Student: The target is a bacterial Fe/B12 periplasmic-binding domain-containing protein: MSIFLKDQCHRPVQLPAAPQRIISLVPSQTELLFDLGLEDKIVGITRFCVHPEKALKEKRVVGGTKKVVKKRLIDLQPDLIICNKEENTMEMVEICSSICPIYVSDVSTLEDALEMIQHIGHLTASTEKARDIIEKIQVSFQQFSDELETKSALYLVWKKPYMTVGRDTFIHDMMRLAGFENVMGTHTRYPQLEMDQIVKQRPEVILLSSEPYNFSENDKAEFDTAFKERSDAEVYGERGRTTKANLPQPRILIVDGEPFSWYGSRLLHSPAYFQKLRSELNEN

The starting minibinder is: MREVIDAFLSALSEHDSEGIFDLVERNSDVFSEGIVEMLREAKRAGKGISRRDFYRLSLFFTITLSKF

In silico complex, binder last:
């Protein structure tokens, strides 16, 4: 009797039994495996597993999310490798598939994240723990989901150049669930913007993520200045004089990127963070 | 350019701060200005690249390399 499903990239995954030697190539999925009670089954991780802290102390590192050492993979004799379409390269997926069965996630929404948790629970014979995690995440989002006033927002992930998130990103779906309308929701991937384009968007809120770029109070001050300098639009008056017109100023906040971007079991904590964030915006 | 990016990703996966500093200094036109400035600042500080900053760099390449 084998375990079978199709992963989120429509790949058949067939296992003869629940895996005993798992390599995990994505940090949020590695944390999920710990929370599923599978710590003793994890034989390899990436060097970027920042949660839980003990993972890097206790588990063999096989590479990063973009590069792996094939010999390290083979030496660990895995019976399942867990990947993600966006975070891992096609080259890595091909290397891993030559060694043992692989699961490749493709997570753009909360629904996709919950499906991924259910899939991993099924493959690992951890269905009850997976269901418990899924239900706790759903309840946490439902309890947050009151009547939020929608606010337009721009979410920045990089500087020099400025980069933001489009409609096909997980961050976009987390923005929606936090009550934000992404002003770049008509674009895909990670569009680049210049400061003048950002000011032209005039979102109600600018969210400066703590990752991948480590935005700081100095960056926030730079945006405050740029919007202030462009807030006094000049209009021609009846007497030939220029009359200044004040344009609205956005709220500019530095935010923790993990609640918006981690799609594993850490999603349990995102609604509480969003509630705190939305409460700060309402105190104006 | 691909060879430089591949060497960077390998150094990143091994947390090789000195290798990364050398690659970016020799190839600054291949990398975003944001990366070059971040790494020059880290080098001047004398502490190498923090574990957290290694992770941030890996996320940046997720953003720019997600193509399949």
């Amino acid at each position: 009797m084998s375990i079978f499903l199709k992963d989120q990239c429509h790949r058949p995954v067939q296992l003869p039994a629940a895996p005993q030697r798992i390599i995990s190539l994505v940090p949020s999925q590695t944390e999920l495996l710990f929370d599923l009670g599978l710590e003793d089954k994890i034989v390899g991780i990436t060097r970027f597993c920042v949660h839980p802290e003990k993972a890097l102390k206790e588990k063999r590192v096989v590479g990063g999310t973009k590069k792996v050492v094939k010999k390290r993979l083979i030496d660990l004799q895995p019976d399942l490798i867990i990947c993600n379409k966006e975070e891992n390269t096609m080259e890595m997926v091909e290397i891993c598939s030559s060694i043992c069965p692989i699961y490749v996630s493709d997570v753009s929404t909360l629904e996709d994240a919950l499906e991924m948790i259910q899939h991993i629970g099924h493959l690992t014979a951890s269905t009850e723990k997976a269901r418990d995690i899924i239900e706790k995440i759903q309840v946490s989002f439902q309890q947050f989901s009151d009547e939020l006033e929608t606010k337009s927002a721009l979410y920045l992930v990089w500087k020099k150049p400025y980069m933001t998130v489009g409609r096909d990103t997980f961050i976009h779906d987390m923005m929606r669930l936090a009550g934000f309308e992404n002003v770049m929701g008509t674009h895909t991937r990670y569009p680049q913007l210049e400061m003048d384009q950002i000011v032209k968007q005039r979102p109600e809120v600018i969210l400066l993520s703590s990752e991948p770029y480590n935005f700081s109070e100095n960056d926030k001050a730079e945006f405050d200045t740029a919007f202030k300098e462009r807030s006094d639009a000049e209009v021609y008056g009846e007497r030939g004089r220029t009359t200044k017109a004040n344009l609205p100023q956005p709220r500019i906040l530095i935010v923790d990127g993990e609640p918006f971007s981690w799609y594993g079991s850490r999603l349990l904590h995102s609604p509480a963070y969003f509630q705190k964030l939305r409460s700060e915006l309402n105190e104006n | 350019m691909r060879e430089v990016i591949d060497a960077f990703l390998s150094a990143l996966s091994e947390h090789d701060s000195e290798g990364i500093f050398d690659l970016v200094e020799r190839n600054s036109d291949v990398f975003s200005e944001g990366i070059v400035e971040m790494l020059r600042e880290a080098k001047r500080a004398g502490k190498g690249i923090s574990r957290r900053d290694f992770y941030r760099l890996s996320l940046f390449f997720t953003i720019t390399l997600s193509k399949f």

Tutor: None of these binders has been made or tested, so every structure and binding effect is a prediction.

Student: Does I35Q in the binder's third helix weaken or strengthen binding?

Tutor: It greatly weakens predicted binding. I35 rests against the target's W158. Glutamine still reaches that ring, but a polar amide is probably a poorer partner than a branched hydrocarbon. Some contacts form elsewhere, while the salt bridges from binder D6 and E14 to target K67 and R47 disappear. The starting design remains the template, the best so far and the base for each new variant.

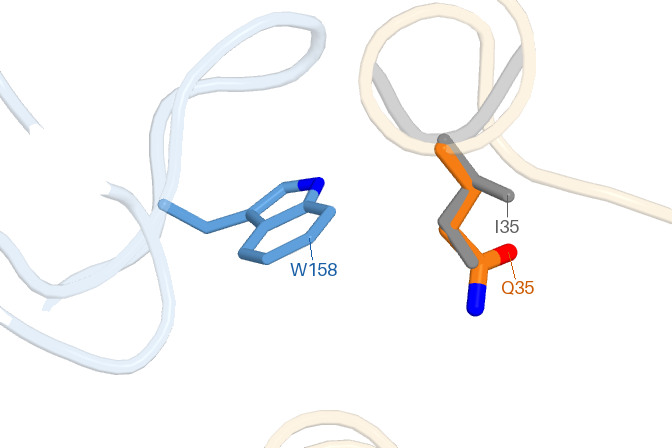
I35Q beside target W158, with the old side chain gray, the new one orange and target residues blue. These views use one predicted model apiece and draw its polar contacts as dashes; the text counts only contacts that most of the models share.

Student: Can you say whether I63G in the fourth helix raises binding?

Tutor: It doesn't; predicted binding falls sharply. I63 nestles among the target's V157, Y190 and P212. With glycine, the binder can't be placed reliably, so there are no new contacts to read. Removing the side chain plausibly leaves a hydrophobic pocket empty and loosens the helix.

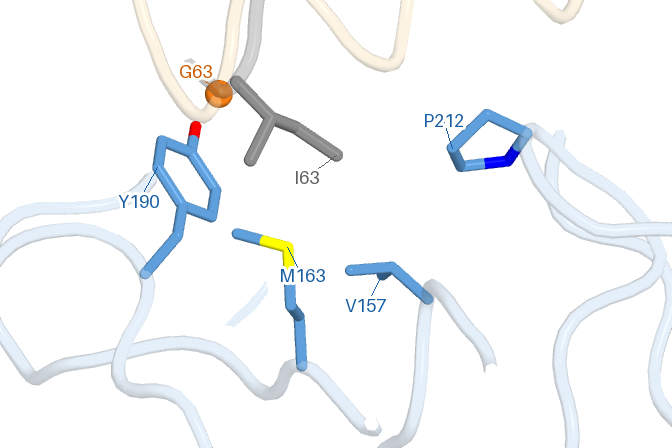
I63G with target V157, M163, Y190 and P212.

Student: Would G34D in the third helix damage binding?

Tutor: It would; modelled binding suffers badly. G34 makes a backbone-to-backbone hydrogen bond with the target's K160. Aspartate instead touches and hydrogen-bonds to target Y213, and binder S32 loses its bond to W158. I infer that this close backbone approach leaves little room for the added side chain.

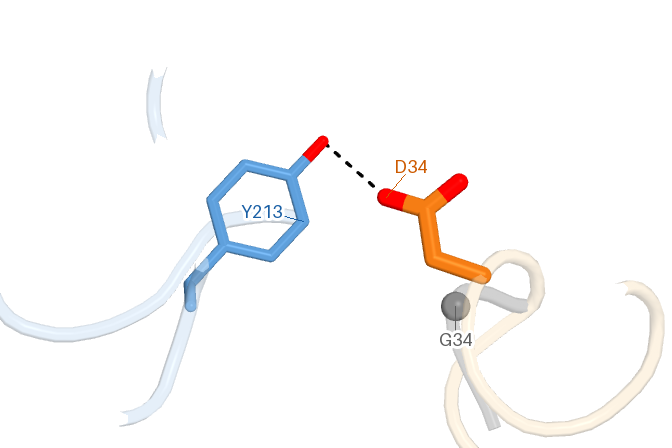
G34D near target Y213, with the old binder superimposed on the new pose.

Student: Does F68Y, at the binder's C-terminus, weaken or strengthen binding?

Tutor: Neither; predicted binding is about steady. F68 lies against the target's T89, while tyrosine only grazes K85, N88, T89 and M90. Its added hydroxyl appears to find no firm partner, and the template stays as it is.

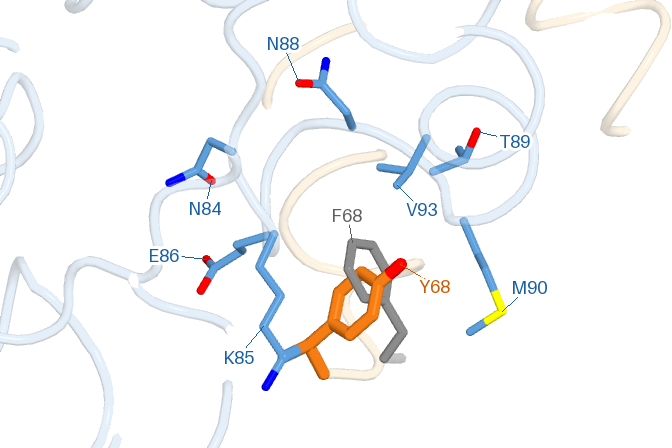
F68Y among target residues including K85, N88, T89 and M90.

Student: And does F68W raise binding?

Tutor: It does, in the prediction. Where phenylalanine met T89, tryptophan settles against the target's K85, T89, M90, V93 and V104, and hydrogen-bonds to the backbone of K85 and N88. Its larger ring system and NH donor probably suit a pocket that is partly greasy and partly polar. Nearby, binder L65 gains a backbone bond to target R189 as S66 loses its bond there. This variant becomes the template.

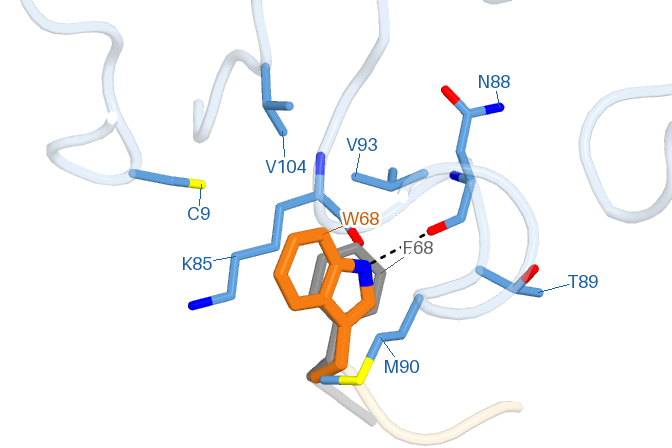
F68W with target K85, N88, T89, M90, V93 and V104.

Student: Assess whether F61N in the fourth helix damages binding.

Tutor: It doesn't; computed binding is stable. Both phenylalanine and asparagine merely brush the target's K66, so this position seems to offer the interface little. A few other contacts lapse, including binder T62's hydrogen bond to K66, without evident cost. The template keeps F61.

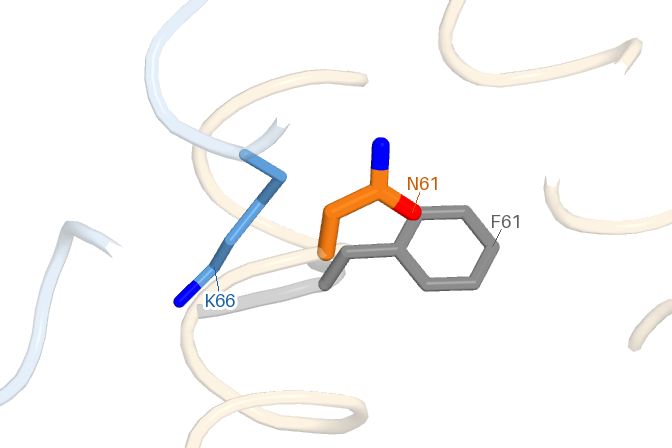
F61N near target K66.

Student: Does R2K in the first helix weaken or strengthen binding?

Tutor: Neither; the prediction holds about level. In this template, R2 forms a salt bridge with the target's E91. Lysine keeps the charge but has no lasting target contact, which suggests the bridge is dispensable, as exposed ones often are. R2 stays.

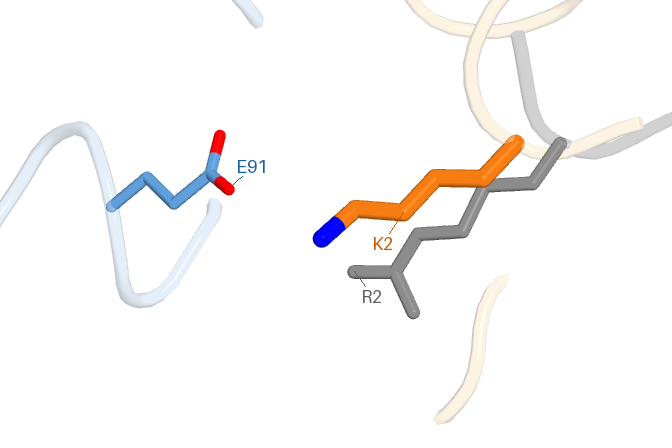
R2K near target E91.

Student: Say whether I63Y raises binding.

Tutor: It does; predicted binding improves. In the current template, I63 touches the target's M163 and Y190, whereas tyrosine reaches V157, Y190 and P212. A broad, flat ring likely fills the space between these residues better, which fits the heavy loss with glycine. The bridge from binder R2 to target E91 disappears, yet the variant comes out ahead and becomes the template.

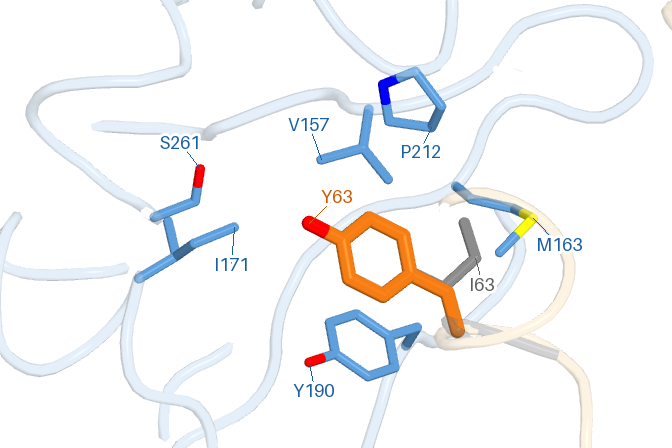
I63Y amid target residues including V157, M163, Y190 and P212.

Student: Does S58N in the fourth helix damage binding?

Tutor: It doesn't; modelled binding improves. Serine and asparagine both touch the target's F48 and hydrogen-bond to T65, so the partners alone don't explain the gain. The longer amide may fit them better. Elsewhere, binder H15 gains contact with F48, while R51 leaves target L56 and R52 loses its bridge to E258. N58 joins W68 and Y63 in the template.

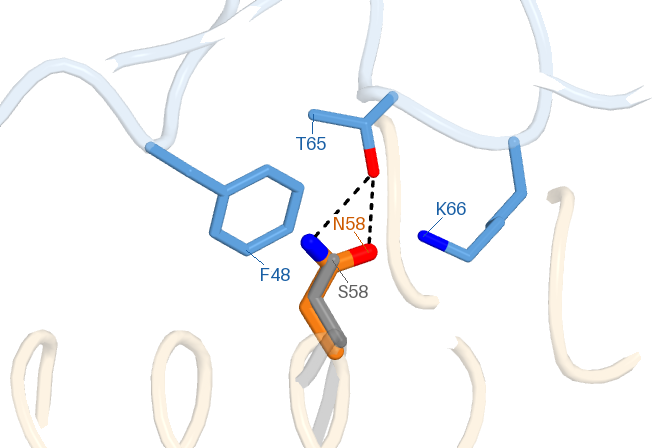
S58N with target F48, T65 and K66.

Student: Does Y63F weaken or strengthen binding?

Tutor: Neither; binding is expected to stay about the same. Phenylalanine keeps tyrosine's contacts with the target's V157, Y190 and P212. That points to the ring as the useful part, with the hydroxyl adding little. The template retains Y63.

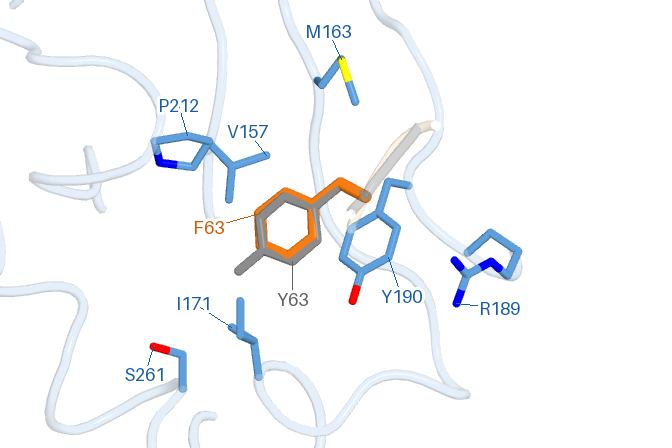
Y63F amid target residues including V157, Y190 and P212.

Student: Does E33L in the third helix raise binding?

Tutor: It doesn't; predicted binding is flat. Glutamate and leucine both lie along the target's K160 and share a backbone-to-backbone hydrogen bond with it. That bond needs no particular side chain, which may be why losing the negative charge matters so little. E33 stays.

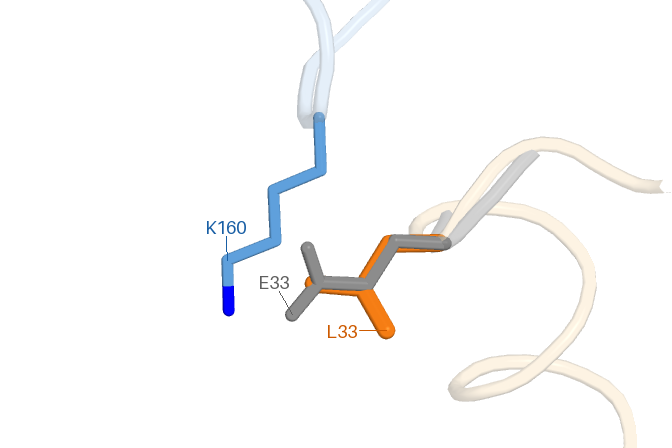
E33L beside target K160.

Student: Assess whether E14V in the first helix damages binding.

Tutor: It doesn't; computed binding is stable. E14 forms salt bridges with the target's R47 and R72, while valine only skims R47. The bridges look persuasive, but their attraction may be largely offset by the cost of taking charged groups out of water. With no gain either, the template keeps E14.

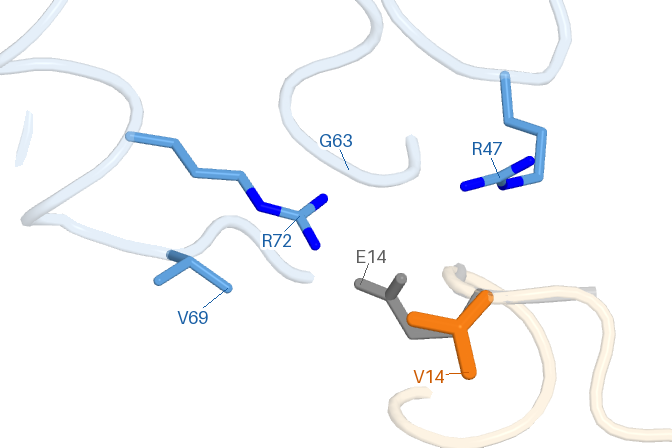
E14V with target R47, G63, V69 and R72.

Student: What about reversing the charge with E14K: weaker or stronger?

Tutor: Neither; the prediction is again steady. Lysine gives up the same bridges and makes only glancing contact with target R47. A positive charge near arginines could repel, but the flexible side chain can presumably turn toward the solvent. Together with valine, this suggests that charge here matters little, and the template is unchanged.

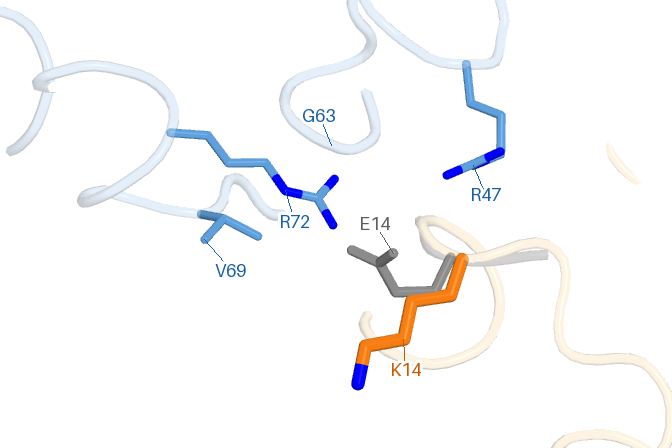
E14K with target R47, G63, V69 and R72.

Student: Can you say whether Y63H raises binding?

Tutor: It doesn't; modelled binding is about level. Histidine meets the target's V157, Y190 and P212 as tyrosine does, and adds a backbone hydrogen bond to R189. Since even this smaller, more polar ring serves, flat aromatic shape seems to count for more than greasiness alone. Y63 stays.

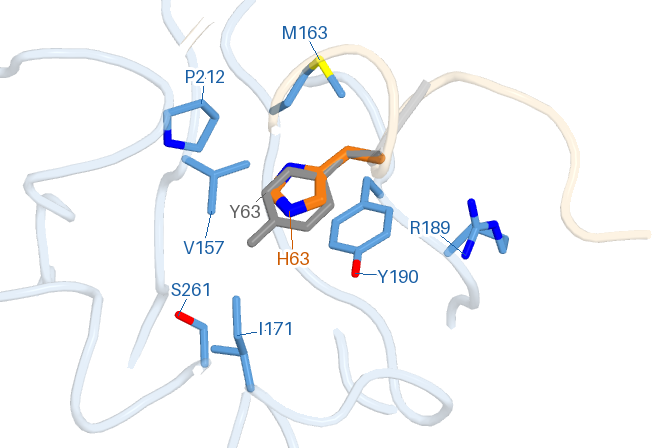
Y63H amid target residues including V157, R189, Y190 and P212.

Student: Would R56H in the fourth helix damage binding?

Tutor: It wouldn't; predicted binding holds. R56 hydrogen-bonds to the target's N214 and the backbone of S210 and P212, while lying against P212 and N214. Histidine drops the bonds to S210 and N214, but keeps the one to P212 and rests against E211 and P212. That shorter reach appears sufficient, though no better, so R56 remains.

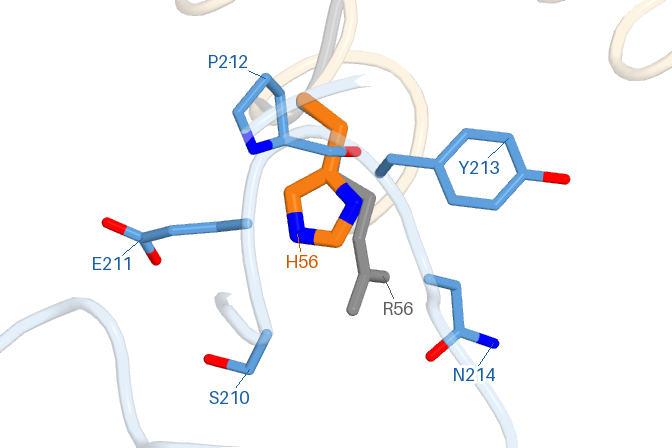
R56H along target S210, E211, P212, Y213 and N214.

Student: Does F54V, also in the fourth helix, weaken or strengthen binding?

Tutor: Neither; computed binding is steady. F54 hardly meets the target's F48, whereas valine sits against it, and binder Y63 gains a backbone bond to target R189. However, binder L12 and H15 lose contact with F48, and E14 loses its bridge to R47. The gains and losses may cancel, and the template keeps F54.

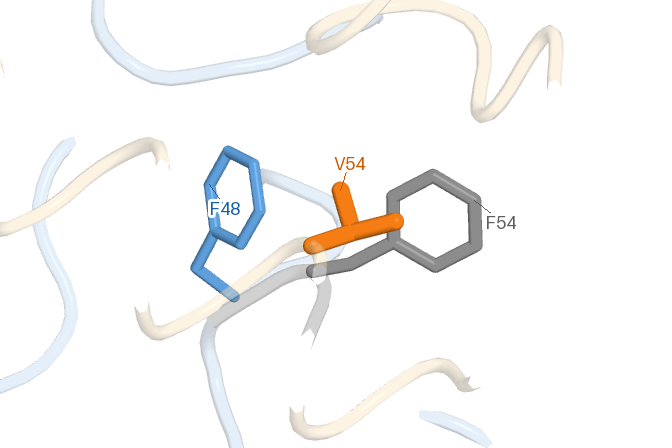
F54V beside target F48.

Student: Which design is best overall?

Tutor: The template carrying F68W, I63Y and S58N, which is predicted to bind far better than the start, with a confidently modelled interface: MREVIDAFLSALSEHDSEGIFDLVERNSDVFSEGIVEMLREAKRAGKGISRRDFYRLNLFFTYTLSKW

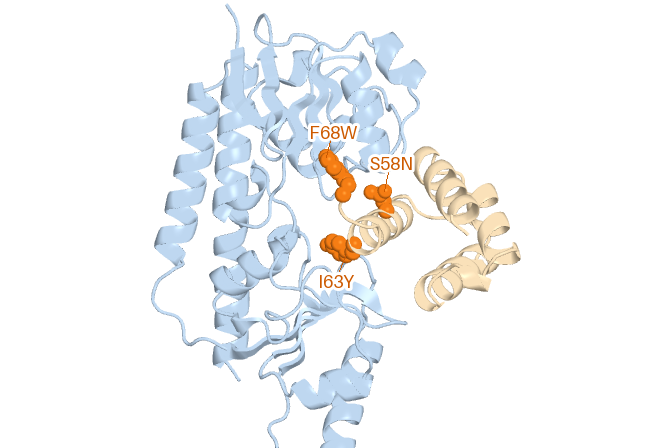
The final complex, with the target pale blue, the binder pale orange and the changed side chains at positions 58, 63 and 68 as orange spheres.

Student: So what does this target want from a binder?

Tutor: The predictions favor well-filled pockets. At binder position 63, they favor an aromatic ring against the target's V157, Y190 and P212, with tyrosine, phenylalanine and histidine about equal. At 68, they favor tryptophan, which reaches M90, V93 and V104 while hydrogen-bonding to the target's backbone. At 58, asparagine beats serine beside target F48 and T65, for less certain reasons.

They also favor keeping hydrophobic I35 against target W158, and tiny G34 where the binder's backbone meets K160. Binder Y55, L59, F60 and T62 sit in the interface too, but no variant probes them. Positions 2, 14, 33, 54, 56 and 61 tolerate the changes tried, and the salt bridges at 2 and 14 seem to add little. The changes to avoid, by these predictions, are glutamine at 35, aspartate at 34 and glycine at 63.